User: My target is acyl carrier protein from Lactobacillus: MKDKLIEILKENLEIDDDTLRTINSKTILFGPLTETGFDSIDAMAYIAGLRREFNIPNDQNITLDNIISIEATTNWLKEKKYAI
My starting binder is a nanobody, numbered sequentially along its chain: QVQLVESGGGSVQAGGSLRLSCAASGRTFSIYAMAWFRQAPGKERENVAVIMWKSGKAYYAESVKGRFTISRDNAKNTVYLQMNSLKPEDTAVYYCAARVRYYDSSGNPRFQYYWGQGTQVTVSS

Modelled complex:
């Protein structure tokens, strides 16, 4: 799961390699003072990537809290049955 | 250090189309993404479309997906918002934004927004 979510981040956010190396399962992915510096625009791109990869319907709401970290995203996908 | 000038706003009947333009100048080599935002009277400013500068990938708010298209012309440092099937709910001031990546003294990526002056779009029923 972690590797799959990292690939979605790489493909959609144009993340540099040094920033990518700082990301673990608990890293807070969004916020202007985080190690990534990502904000709501980056969250929009990540969500679009998640919808595509996991076939999440457009009417399924996805909030920032659901996706705030790789761990949060993984737990939410399993809870909603989009991932095993 | 990035200047943005929007154009192309105006009045149109519901179901009509408009094309907004945003010309960027200044330190454009550092742009990470270009975006369109809008603000309707009495509402907060919201993002409607983003184009990633290097890859050209585009992303949309759900309310405009399928109707709006963001694109760019690299030769002119210009982004466009093609707005089709316009609805009265699309009435707003539309702002172009540039999101610039820089690195702080600790080496962490940070982002600065630069904004255009806005262009009014009015959709009548």
């Amino acid at each position: 799961m972690k590797d799959k979510l990292i690939e979605i981040l790489k493909e959609n956010l144009e993340i540099d390699d040094d920033t990518l190396r700082t990301i673990n399962s608990k890293t807070i992915l969004f916020g202007p003072l985080t190690e990534t510096g990502f904000d709501s625009i980056d969250a929009m791109a990540y969500i679009a990537g998640l919808r595509r990869e996991f076939n999440i319907p457009n009417d399924q709401n996805i909030t920032l809290d659901n996706i705030i970290s790789i761990e949060a995203t993984t737990n939410w996908l399993k809870e909603k049955k989009y991932a095993i | 250090q990035v200047q943005l000038v929007e154009s192309g706003g105006g009045s149109v009947q519901a179901g009509g189309s408009l094309r907004l333009s945003c010309a960027a100048s200044g330190r454009t080599f550092s742009i990470y993404a270009m975006a369109w935002f809008r603000q309707a009277p009495g509402k907060e400013r919201e993002n409607v479309a983003v184009i990633m500068w290097k890859s050209g990938k585009a992303y949309y708010a759900e309310s405009v997906k399928g109707r709006f298209t963001i694109s760019r012309d690299n030769a002119k440092n210009t982004v466009y918002l093609q707005m089709n099937s316009l609805k009265p709910e699309d009435t707003a001031v539309y702002y172009c934004a540039a999101r610039v990546r820089y690195y702080d003294s600790s080496g962490n990526p940070r982002f600065q927004y630069y904004w255009g002056q806005g262009t009014q779009v009015t959709v009548s029923s």
Where does it sit?

Expert: It covers an acidic surface, including target E14, D16, D39 and D42, and a hydrophobic helical patch around target I41 and M44. Every structure and outcome here is predicted, and none is measured.

User: What does the binder mutant Y32K+P109T do?

Expert: It scores far below the starting design. In CDR1, Y32 hydrogen-bonds to target D42 and the L13 backbone, while P109 in CDR3 rests against target T19 and T36. The mutant has no reliable placement, so its contacts cannot explain the drop.

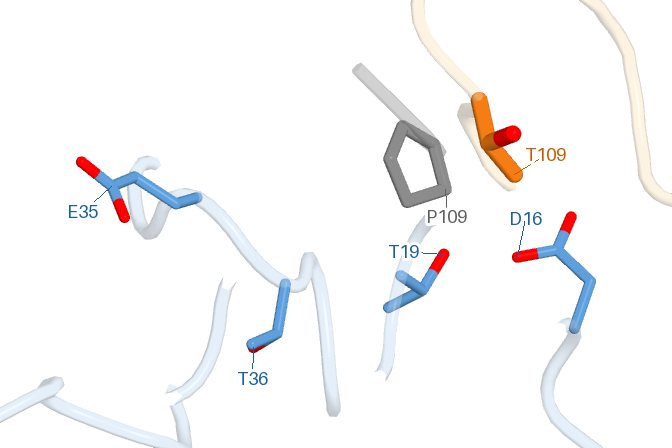
P109T is shown near target T19 and T36, with the old side chain gray, the new one orange and target residues blue. Only one of the repeated predictions is pictured each time, with dashes for its possible hydrogen bonds; the text follows the consensus of the predictions, so the two can differ.

User: What about M52S+Y59T+R101Y?

Expert: The modelled interface deteriorates sharply. In CDR2, M52 lies against target L13 and E14, and Y59 hydrogen-bonds to target N12 while covering target M44, A45 and A48. R101 in CDR3 forms a salt bridge with target D16. No dependable pose emerges, plausibly because hydrophobic bulk and a complementary charge disappear together.

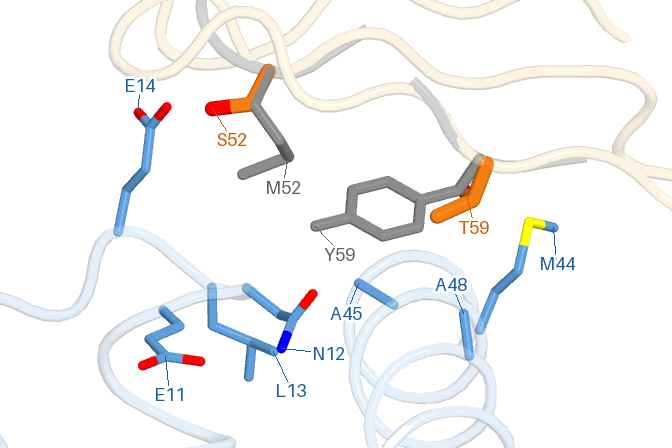
Y59T+M52S is overlaid on the earlier pose, beside target N12, E14 and M44.

User: And S55R+R110K?

Expert: This pair is predicted to be strongly deleterious. S55 in CDR2 hydrogen-bonds to target E14 through backbone and side chain, and R110 in CDR3 bonds to the backbone of target P32 and T34. The mutant's placement is uncertain, but arginine may crowd the serine's site, or lysine may fail to reproduce R110's bonds.

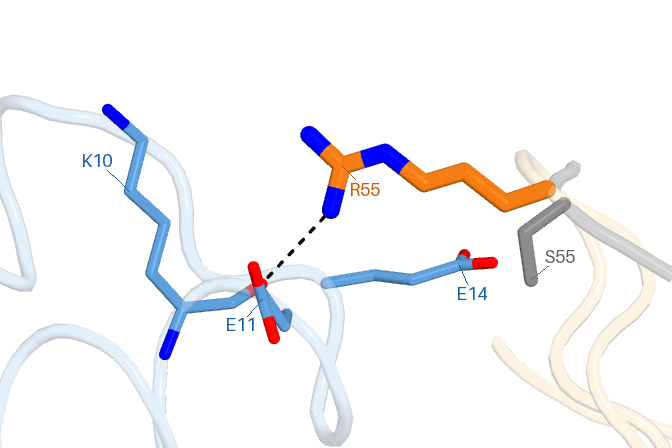
S55R appears with target K10, E11 and E14.

User: How does R99N+R110L fare?

Expert: It is much less likely to bind, by the model. R99 in CDR3 forms salt bridges with target D39 and D42 and bonds to the target G37 backbone. Asparagine is short and neutral, and leucine's side chain cannot hydrogen-bond, which may explain why no pose settles.

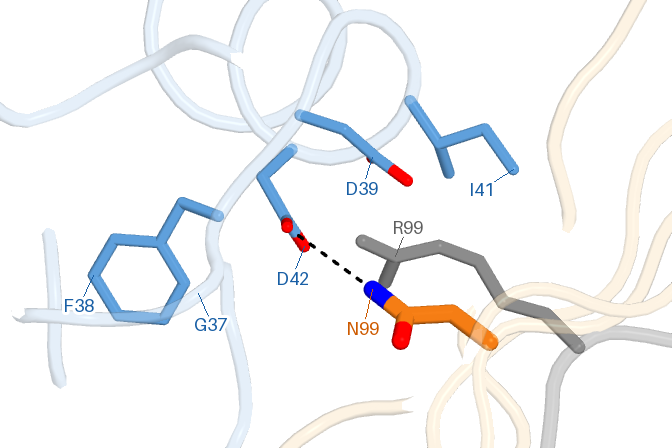
R99N appears with target G37, D39 and D42.

User: What happens with Y59H+P109I?

Expert: It scores far below the start, with no trustworthy pose. Histidine may be too small and polar to replace Y59 against the target helix, although exchanging rigid proline for isoleucine beside target T19 and T36 could also contribute.

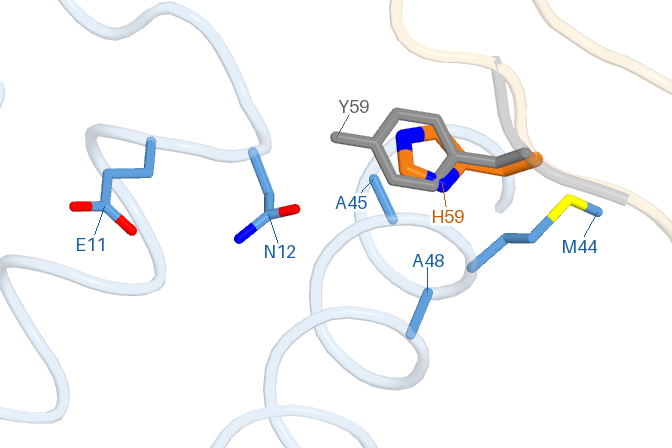
Y59H is drawn beside target N12, M44 and A48.

User: And R99S+F111E?

Expert: This is computed to be highly unfavorable. Serine gives up R99's charge, and glutamate replaces a CDR3 ring lying against target G37 and F38. The new contacts are unresolved, but a more negative loop probably suits this acidic surface poorly.

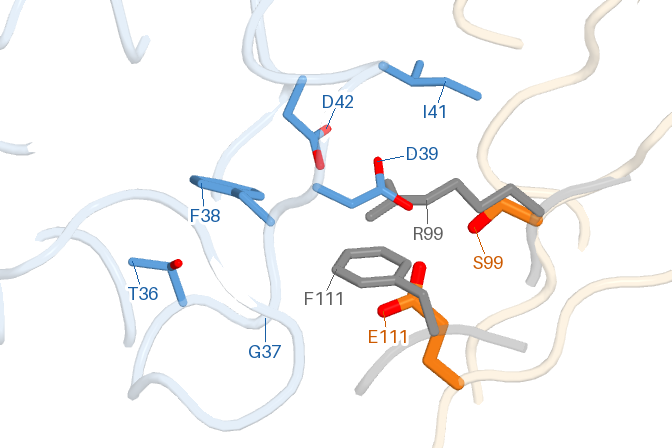
R99S+F111E is overlaid on the earlier pose, near target F38, D39 and D42.

User: What about Y32K+M34I+P109T?

Expert: It is predicted to be roughly neutral, so the start remains the running best. K32 loses the tyrosine's hydrogen bonds and only grazes target E14, while T109 gains a hydrogen bond to target T19. M34I alone separates this mutant from the much poorer Y32K+P109T. Neither residue at that CDR1 position steadily contacts the target, so its effect may be indirect.

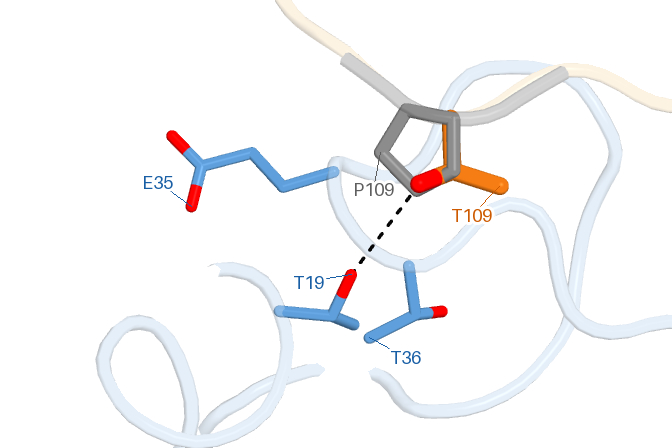
P109T is shown with target T19, E35 and T36.

User: And Y103K+P109T?

Expert: The modelled interface improves, making this the running best. In CDR3, Y103's hydrogen bond to target D16 gives way to a glancing lysine contact, and T109 merely brushes its target neighbours. Binder N47 and R99 gain contact with target I41, while binder Y113 loses it. Extra positive charge may help, but the contacts offer no clear explanation.

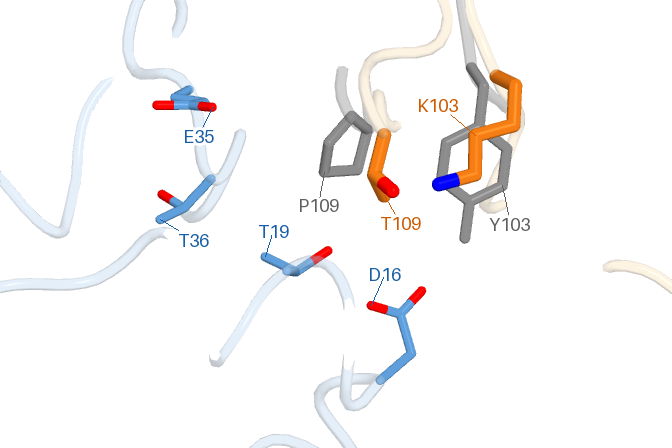
P109T+Y103K appears near target D16, T19 and T36.

User: On that background, what does M52R+K54R+K57R do?

Expert: It scores far below the running best. M52 leans on target E14, K54's backbone bonds to the same residue, and K57 bonds to the target E11 backbone. The mutant cannot be placed reliably. These arginines may crowd CDR2 despite their complementary charge.

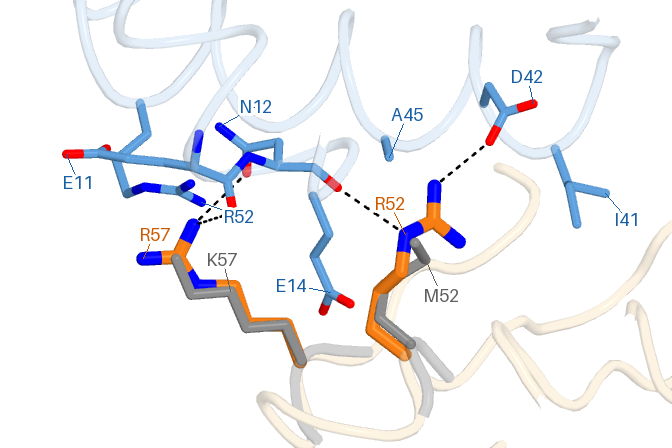
Binder M52R+K57R is drawn with target E11, E14 and D42.

User: What about K54R+R99K?

Expert: It is much more likely to bind, by the model, and both substitutions carry forward. R54 keeps the backbone bond to target E14. K99 retains the salt bridges to target D39 and D42, the bond to target G37 and contact with target I41. Binder T109 settles against target D16, and binder F111 leaves target F38. Such modest changes do not explain so large a gain.

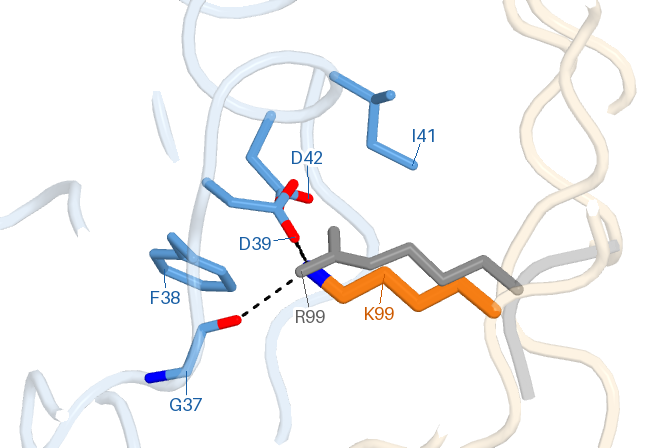
R99K is shown among target D39, I41 and D42.

User: How does S55Y+T109H+F111H compare?

Expert: The modelled interface deteriorates greatly. Y55 loses serine's hydrogen bonds to target E14, and H109 loses threonine's bond to target D16. H111 bonds to the target G37 backbone, but binder K99 stops doing so, and K103's salt bridge to target D16 disappears. The larger rings at 55 and 109 may disrupt a close-fitting polar network.

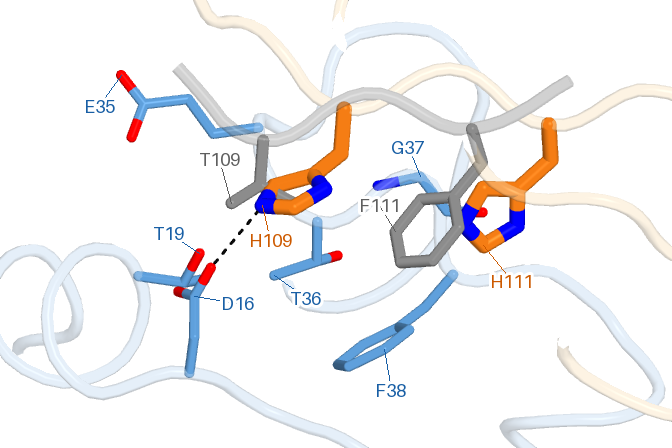
T109H+F111H appears beside target D16, T36 and G37.

User: And K99Y+Y113L?

Expert: The pair is predicted to be severely deleterious, leaving no credible pose. K99 pairs with target D39 and D42, and Y113 in CDR3 hydrogen-bonds to target D39. Removing both the charge and Y113's hydroxyl probably leaves those carboxylates poorly partnered.

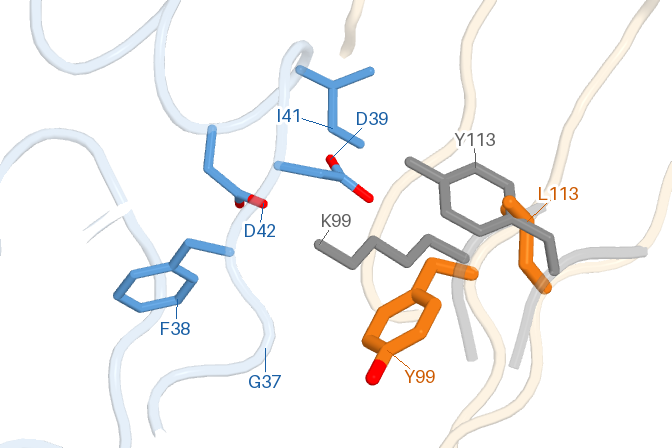
K99Y+Y113L is overlaid on the earlier pose, by target D39, I41 and D42.

User: What does V50I+M52Y do?

Expert: It scores below the running best. In CDR2, I50 contacts target I41 as valine does, and Y52 adds contact with target A45 and a hydrogen bond to target D42. However, binder Y32 loses its own bond to that aspartate, and binder K99 its bond to target G37. The added bulk may displace existing partners.

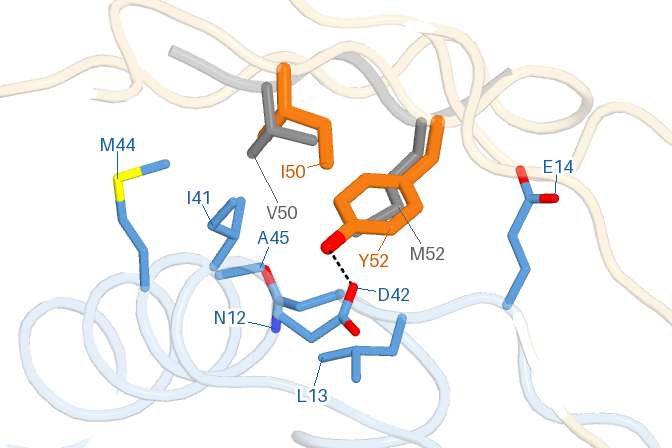
M52Y+V50I is drawn with target E14, I41, D42 and A45.

User: What about F29D+Y32K+N108R?

Expert: This is computed to be favorable and becomes the running best. K32 replaces tyrosine's hydrogen bond to target D42 with a salt bridge and also bonds to the target L13 backbone. Where N108 in CDR3 has no lasting contact, R108 pairs with target D18 and bonds to the target E35 backbone. Position 29 in CDR1 stays off the interface. The new charge pairs plausibly help, though no substitution is isolated.

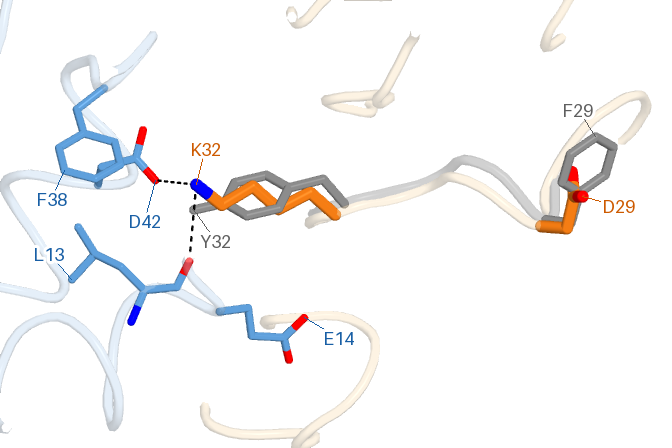
Y32K+F29D is shown with target L13, E14 and D42.

User: And A33N+V50A?

Expert: It is less likely to bind, by the model. CDR1 position 33 only skims target I41 either way, and A50 still reaches it. Binder N47 shifts from target M44 to I41, and binder K99 loses contact with target I41. The smaller alanine may loosen packing around this patch.

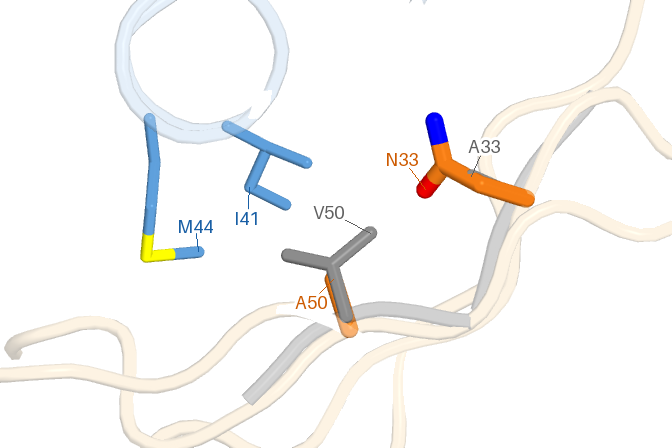
V50A+A33N appears near target I41 and M44.

User: How about V50F+G56T?

Expert: It scores far below the running best, and its placement is unresolved. V50 sits against target I41, while G56 lightly brushes target E14. Phenylalanine may overfill the space, or threonine may strain CDR2 where glycine is flexible.

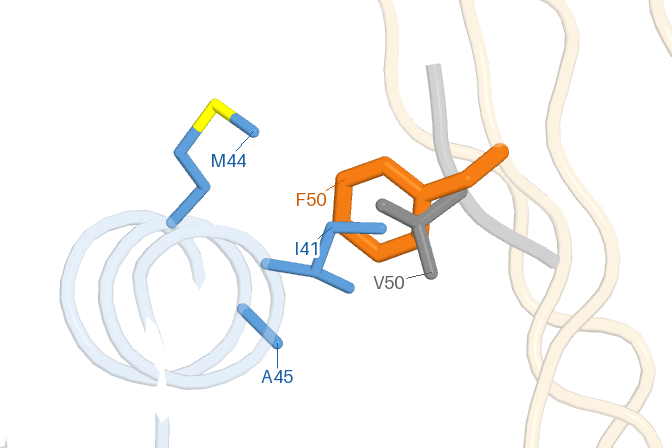
V50F is drawn beside target I41, M44 and A45.

User: Which design comes out best overall?

Expert: The one carrying F29D+Y32K+K54R+R99K+Y103K+N108R+P109T scores far above the start and has a confidently predicted interface.
Its sequence is: QVQLVESGGGSVQAGGSLRLSCAASGRTDSIKAMAWFRQAPGKERENVAVIMWRSGKAYYAESVKGRFTISRDNAKNTVYLQMNSLKPEDTAVYYCAAKVRYKDSSGRTRFQYYWGQGTQVTVSS

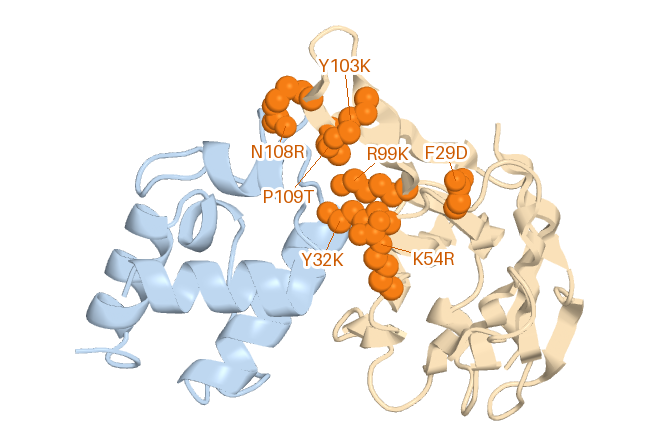
The whole final complex shows the target pale blue, the binder pale orange and side chains that differ from the start as orange spheres.

User: What does this target want from a binder?

Expert: The predictions favor positive side chains placed against its carboxylates: K99 at target D39 and D42, K32 at target D42, R101 at target D16, and K103 and R108 at target D18. They favor keeping small, polar S55 at target E14, the Y113 hydroxyl at target D39, and the Y59 ring across target M44, A45 and A48. Binder F37 and V50 supply hydrophobic cover for target I41, and M52 lies against target L13 and E14.

They disfavor mutants that remove the charge at binder position 99, shrink Y59, resize V50, replace M52 or F111, or enlarge S55, even when positive charge is added. Because the substitutions come in groups, these preferences for individual positions remain inferences.